Client: The target is a SAP domain-containing protein from Clostridium thermobutyricum, possibly just one domain: MEQLIVRENNIRDLLDELNKYKGIVPTGDKQDLKNERAKLNKLNKSVKVLEQAEIKKIKDKYIDIYEKVKEVKAPIENLIFNIEEKEKKEKVDKIQKYIRENYESIEHRITIQLDYLKSAMSMKKIKEYIDLQVKNIKEREEKLSHIYQTDLRITGDIEKLNLLKEFLVNNNIKFKDFGMKEIEE

The starting minibinder is: SNEDDAAIAMAKILLAILKAILRTLERQGGGNRDRILLVKANIERVERWIKREEARVERKRRRSR

Predicted structure:
């Protein structure tokens, strides 16, 4: 089998040449057969290189348009981002006003949750969630009938110990911090 | 009273924790904008409550004298 050369404009000629071998029983010793297989493997690789070059050429026709669209979109995306950030700040201000007007005495115990900033979350719904937080705070205070005290020694990562203190304060659990010390092995 | 002083002290501990959280979020940079906004709002409420409560306790002490 002759060495076939792949060019962009000869694909039909390559097919016609390969079709000449259709139905022919291969002959030759083991080495001859290996040589013929190698020629066909090289042909496949050459066709693959040509295919990839044509794909790249097609992509390159349009890349300038995609880049220009990206450039035009960028300032629009920035403006939308800035409008949304302003809307979030305004929403927080409305929530703060609601808390101050209705729950001033316990405003330090109320949490504005990340979900409240979602565009789909209405102020009506947020007020309902805040009212529920306050109801739960008041119910916990009413349920305290027996007060217990204990001393604890707690060892752990300082960041986690600070999270524990936050939990205690948020749940109105009184504690006295006698100080922290670094412990070695 | 001792209860008033304890409530203020606990709120000051919460404030210190919130400020430490804010410092960490600001150091981490992008992707934390919403959390920073909310922590700053919480800090504002806690600071406002502390100032108001301290003023109330001081007025109460003056009337007791």
């Amino acid at each position: 089998m002759e060495q076939l050369i792949v060019r962009e404009n000869n694909i039909r000629d390559l097919l016609d040449e390969l079709n000449k071998y259709k139905g022919i029983v291969p002959t030759g010793d083991k080495q001859d057969l290996k040589n013929e297989r190698a020629k066909l493997n090289k042909l496949n690789k050459s066709v693959k290189v040509l295919e990839q070059a044509e794909i790249k050429k097609i992509k390159d026709k349009y890349i300038d348009i995609y880049e220009k669209v990206k450039e035009v979109k960028a300032p629009i995306e920035n403006l939308i981002f800035n409008i949304e950030e302003k809307e979030k700040k305004e929403k927080v201000d409305k929530i703060q006003k609601y808390i101050r007007e209705n729950y001033e005495s316990i405003e330090h115990r109320i949490t504005i949750q990340l979900d409240y900033l979602k565009s789909a979350m209405s102020m009506k719904k947020i007020k309902e969630y805040i009212d529920l937080q306050v109801k739960n705070i008041k119910e916990r205070e009413e349920k305290l009938s027996h007060i217990y005290q204990t001393d604890l020694r707690i060892t752990g990562d300082i960041e986690k110990l600070n999270l524990l203190k936050e939990f205690l304060v948020n749940n109105n659990i009184k504690f006295k911090d006698f100080g922290m010390k670094e412990i070695e092995e | 009273s001792n209860e008033d002083d304890a409530a203020i002290a606990m709120a000051k501990i919460l404030l210190a924790i919130l400020k430490a959280i804010l410092r960490t979020l600001e150091r981490q940079g992008g992707g934390n904008r919403d959390r920073i906004l909310l922590v700053k709002a919480n800090i504002e409420r806690v600071e406002r409550w502390i100032k108001r409560e301290e003023a109330r306790v001081e007025r109460k002490r003056r009337r007791s004298r």

Where do they meet?

Consultant: Binder helix 2 lies along a target surface running from F81 to L117, while helix 1 reaches the region around target E166 and V169. Residues numbered up to 65 here are the binder's, and higher ones the target's. All structures and binding outcomes are computed predictions, not measurements.

Client: Should I expect A41G to leave binding intact, or change it?

Consultant: Change it, for the worse, by prediction. A41 in helix 2 makes a backbone hydrogen bond to target Q96, which glycine only grazes. Glycine's flexibility may also loosen the helix.

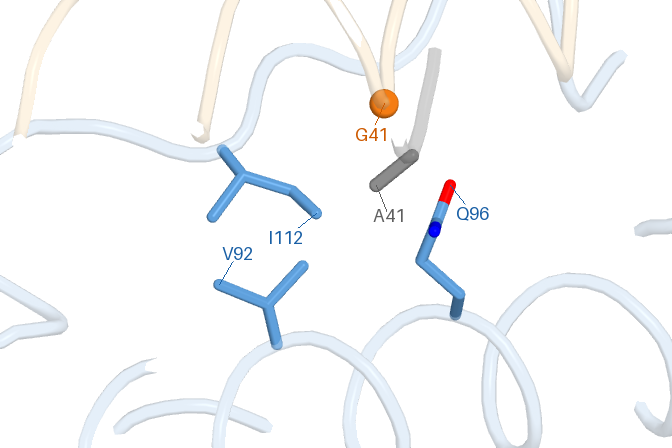
A41G beside target V92, Q96 and I112, with the old side chain gray, the new orange and target residues blue. Here and below, any dashes link polar atoms that lie close in one sampled model; the text counts only contacts that most of the models share.

Client: Does L37Q+W49L weaken binding?

Consultant: Yes, greatly, the prediction says. In helix 2, L37 rests against target K88, K89 and V92, while W49 contacts E107 and hydrogen-bonds to H108 and the S105 backbone. The candidate has no reliable placement, and either edit could be responsible.

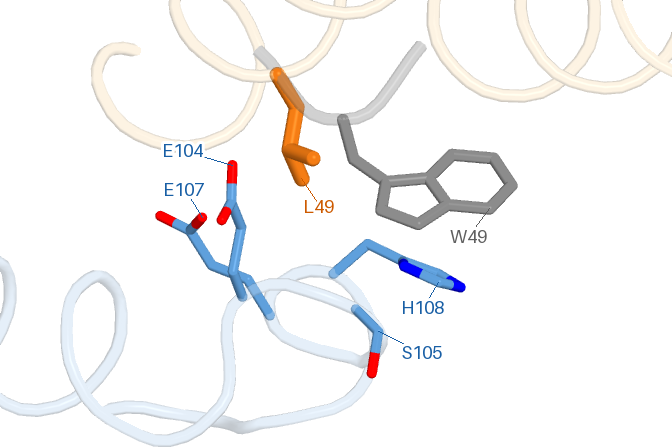
W49L near target E104, S105, E107 and H108.

Client: What happens to affinity with L37W?

Consultant: Predicted affinity falls sharply. Tryptophan touches the same target residues as leucine, but A41 loses its bond to Q96. The bulky ring may prop the helix away.

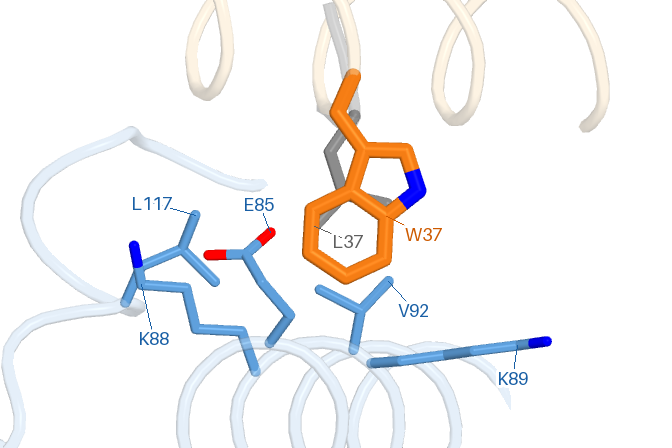
L37W among target E85, K88, K89, V92 and L117.

Client: Is L38K better, worse or a tie?

Consultant: Far worse, as modelled. L38 in helix 2 nestles among target I112, Q113, L114 and L117. Lysine leaves no dependable binding geometry, plausibly because a charge is costly on this greasy patch.

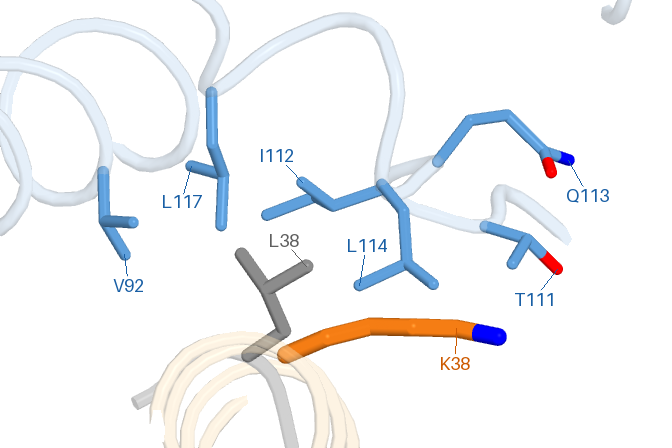
L38K with target V92, T111, I112, Q113, L114 and L117.

Client: How would you describe the impact of L38V+W49L?

Consultant: Strongly negative, by prediction. Both edits shrink side chains, at the target's L114 patch and H108 loop respectively, and the complex becomes uncertain. W49L features in both paired candidates so far, but neither isolates it.

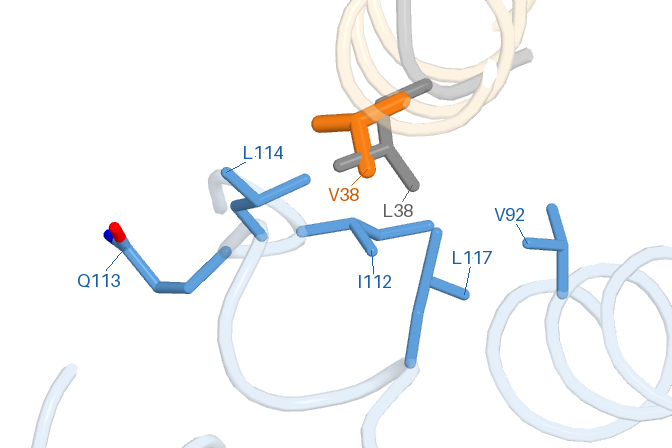
L38V facing target V92, I112, Q113, L114 and L117.

Client: Would A41G+R48Y change binding?

Consultant: Yes, it is expected to worsen. R48 in helix 2 sits near the like-charged target R100. Tyrosine lies against R100, E104 and E107 and hydrogen-bonds to E104, but binder R52 loses its E107 salt bridge and E104 backbone bond. G41 keeps its Q96 bond here, yet A41G is unfavorable alone, so tyrosine's share is unclear.

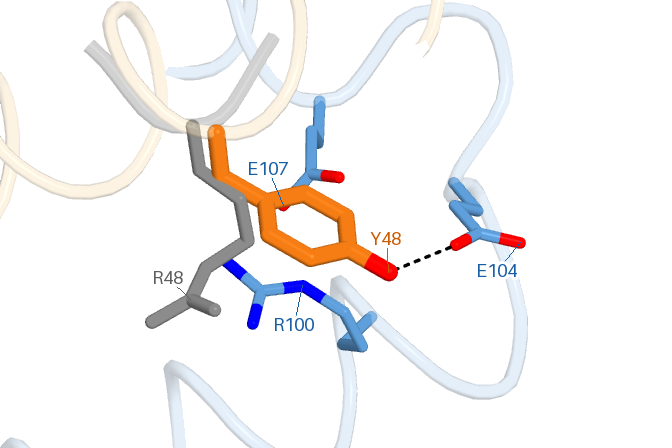
R48Y beside target R100, E104 and E107.

Client: Does M10K+V46T weaken binding?

Consultant: No, predicted binding strengthens, making this the best design so far, and both edits carry forward. In helix 1, M10 touches target K174, whereas lysine finds no lasting partner, and binder L14 leaves V169. In helix 2, threonine keeps valine's contact with H108. These contacts don't explain the gain, and neither edit can be credited alone.

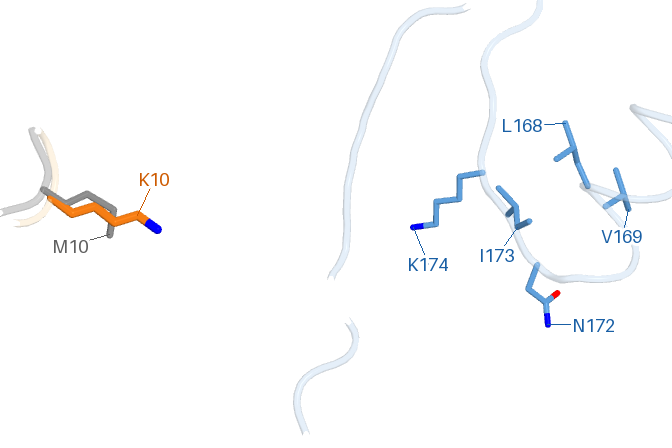
M10K near target L168, V169, N172, I173 and K174.

Client: What does E44L+R45F do to affinity?

Consultant: Computed affinity drops steeply. Both helix 2 residues hydrogen-bond to target Q96, and R45 also lies along I99 and I112 and bonds to the backbones of E107 and I110. The nonpolar replacements cannot make those bonds, which may be why no clear arrangement emerges.

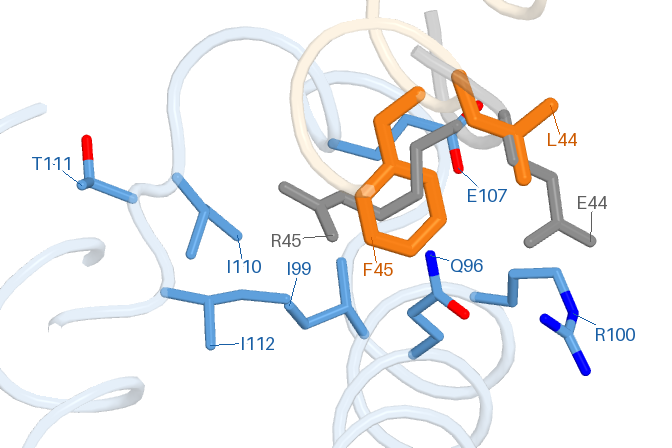
E44L+R45F with target Q96, I99, R100, E107, I110, T111 and I112.

Client: Better, worse or a tie for A41Q+E44Q?

Consultant: Much worse, in the prediction. Q41 reaches target V92 and hydrogen-bonds to Q96, but Q44 loses touch with the target. Binder L37 leaves K88 and V92, and W49 loses its H108 bond, suggesting a displaced helix.

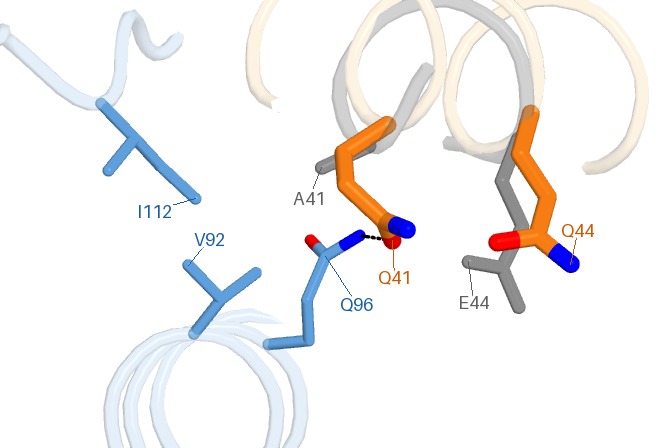
A41Q+E44Q near target V92, Q96 and I112.

Client: What is the impact of W49Q?

Consultant: Very negative, as modelled. Glutamine still touches target H108 but gives up tryptophan's hydrogen bonds and E107 contact. Binder T46 and A41 lose their holds on H108 and Q96, although K10 gains a bond to N172. The broad ring probably steadies this end of the helix.

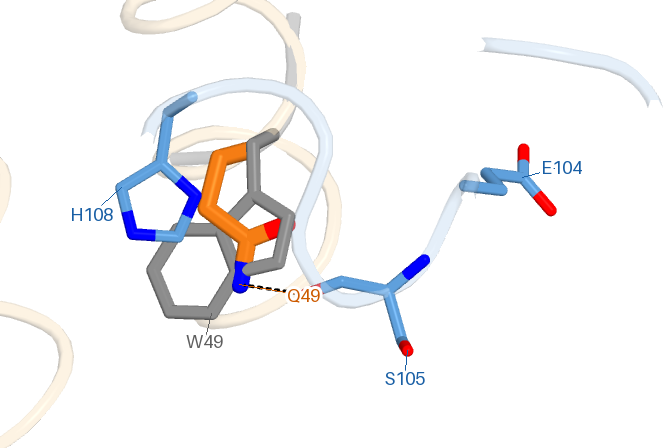
W49Q by target E104, S105 and H108, with the old binder overlaid on the new pose.

Client: Should E44Q alone leave binding intact?

Consultant: Yes, predicted binding is about the same, and the edit isn't kept. Glutamine preserves the hydrogen bond to target Q96, so the charge seems dispensable here. A41 loses its Q96 bond, while K10 gains contacts with V169 and N172 and nears the like-charged R109. This points to A41Q as the likelier problem in the earlier pair.

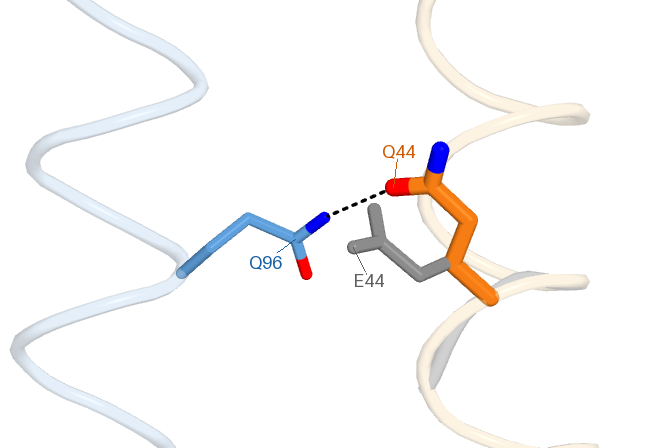
E44Q beside target Q96, with the old binder overlaid on the new pose.

Client: Does L37W weaken binding in the best design so far?

Consultant: Yes, the computed loss is again large. Tryptophan keeps target K88 and K89 but leaves V92, and binder A41 and R45 both lose contacts with Q96. Excess bulk remains a plausible cause.

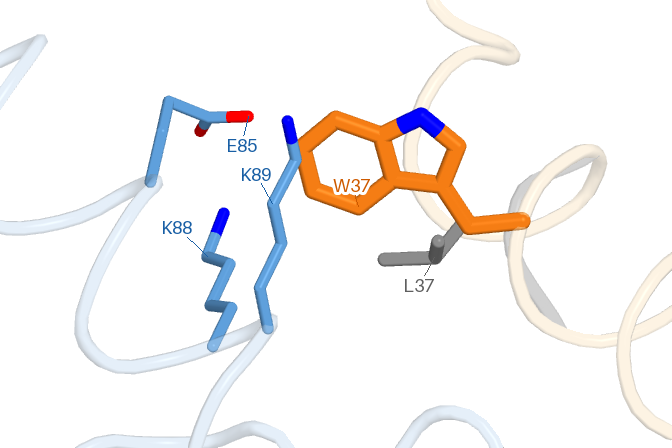
L37W by target E85, K88 and K89, with the old binder overlaid on the new pose.

Client: What happens to affinity with R48H?

Consultant: Predicted affinity rises, and R48H joins the best design so far. Here arginine forms a salt bridge with target E107 but crowds the positive R100. Histidine hydrogen-bonds to E107 and rests against R100 and E104, while binder E44 gains a salt bridge with R100. Relieving repulsion probably outweighs R52's lost bonds to E107 and the E104 backbone.

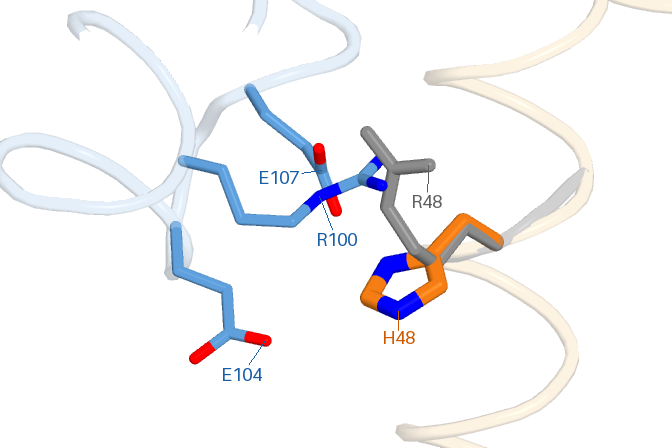
R48H among target R100, E104 and E107, with the old binder overlaid on the new pose.

Client: How would you tag A11L?

Consultant: Far worse, by prediction. A11 in helix 1 only brushes target H108. Leucine presses against it, but binder T46 loses H108, A41 its Q96 bond and H48 its E104 contact. The larger side chain may wedge the partners apart.

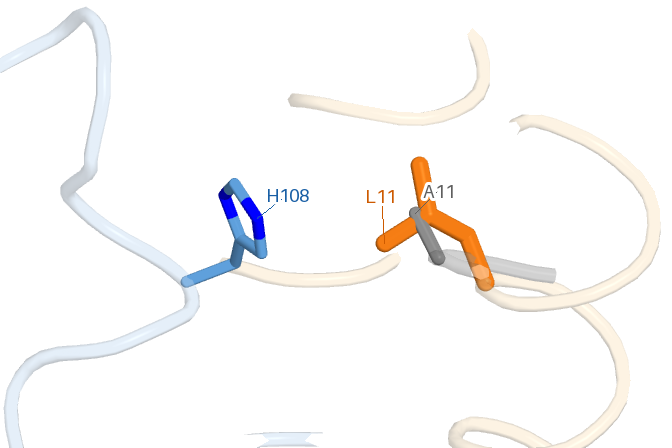
A11L next to target H108.

Client: And the impact of L18F+I21T?

Consultant: Negative, as computed. In helix 1, L18 skims target E166 and I21 lies against N162 and L163. Neither replacement keeps a stable contact, and binder T24 and Q28 let go of E159. Lost hydrophobic contact may contribute, but the edits aren't separated.

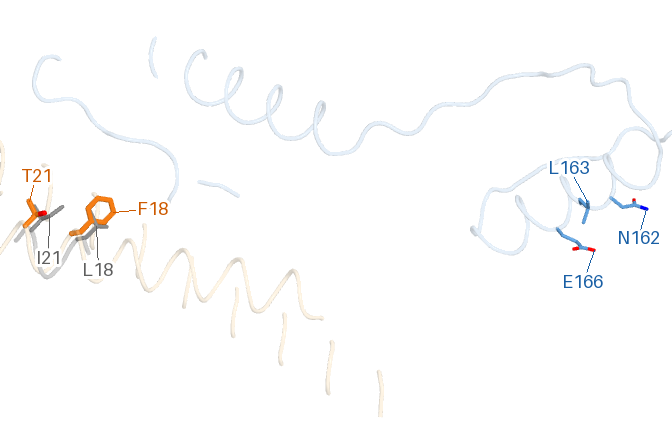
L18F+I21T near target N162, L163 and E166.

Client: Should I expect T24D to change binding?

Consultant: No, it is predicted to stay roughly level, and T24 is retained. Threonine in helix 1 rests on target E159, while aspartate only skirts it and I158. Binder L14 and I17 also shed contacts, so this edge seems forgiving.

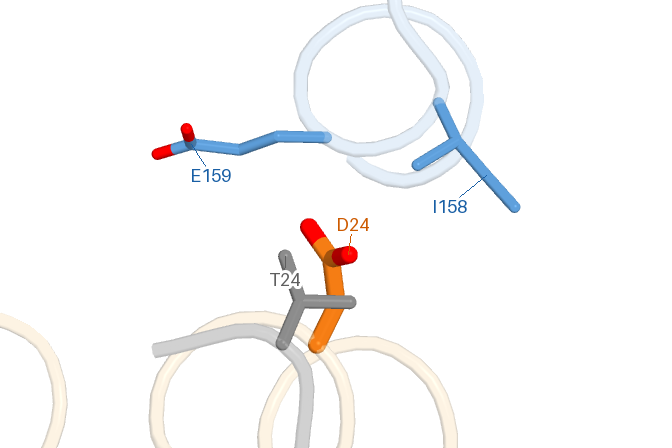
T24D beside target I158 and E159.

Client: Does A41D+H48V weaken binding?

Consultant: Yes, according to the prediction. Aspartate touches target V92 and hydrogen-bonds to Q96, while valine scarcely reaches R100 and E107, giving up histidine's bond. Binder R45 loses its Q96 bond and I112 contact. Crowding at 41 or lost reach at 48 could each contribute.

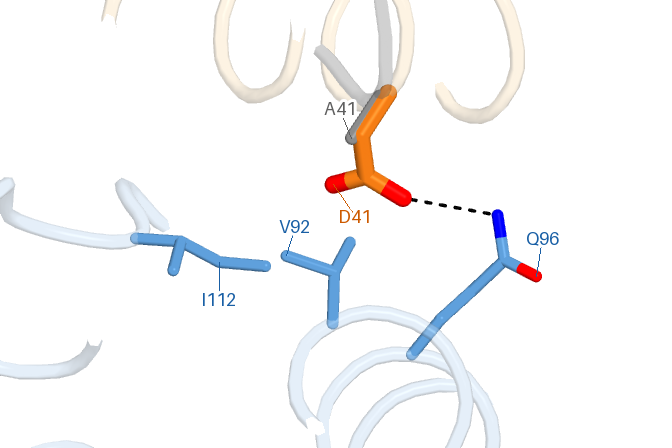
A41D near target V92, Q96 and I112.

Client: What does R45L do to affinity?

Consultant: Modelled affinity falls. Leucine keeps the contacts with target Q96, I99, E107 and I112, but none of arginine's hydrogen bonds. New bonds from binder N42 and E44 apparently don't compensate, suggesting that arginine's polar tip matters.

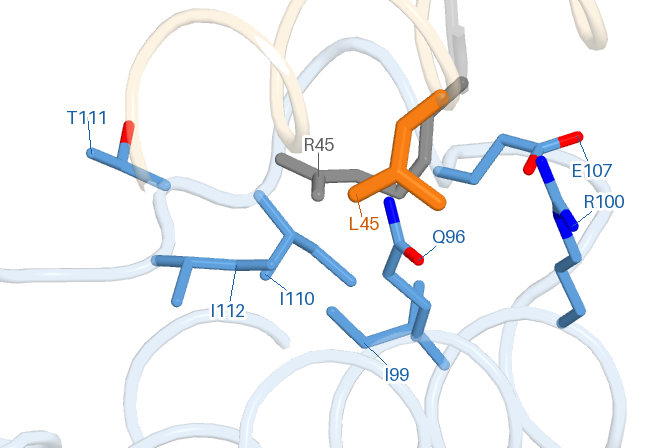
R45L with target Q96, I99, R100, E107, I110, T111 and I112.

Client: Which design is best overall?

Consultant: The one with M10K+V46T+R48H, predicted to bind far better than the start, with a confidently modelled interface: SNEDDAAIAKAKILLAILKAILRTLERQGGGNRDRILLVKANIERTEHWIKREEARVERKRRRSR

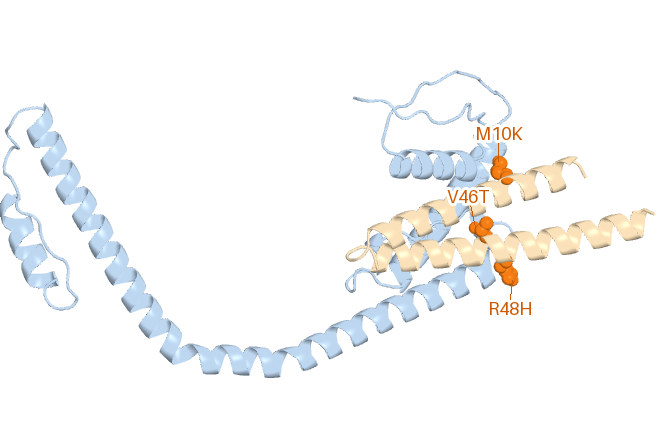
The final complex, with the target pale blue, the binder pale orange and changed side chains as orange spheres.

Client: What does this target want from a binder?

Consultant: The predictions favor an interface carried by helix 2. They prefer leucine at 37 against target V92, leucine at 38 on the I112, L114 and L117 patch, and alanine at 41 by Q96. Position 45 favors arginine, which both packs and hydrogen-bonds, and 49 favors tryptophan along the S105 to H108 loop. Histidine suits 48, between R100 and E107, while 44 accepted glutamine as well as glutamate. K10 and T46 are supported only as a pair, and helix 1 adds nonpolar contact through I17 and I21.

The predictions argue against extra bulk at 11 or 37, glycine or probably larger residues at 41, charge at 38, losing the polar tip at 45 or the ring at 49, and a positive charge beside target R100.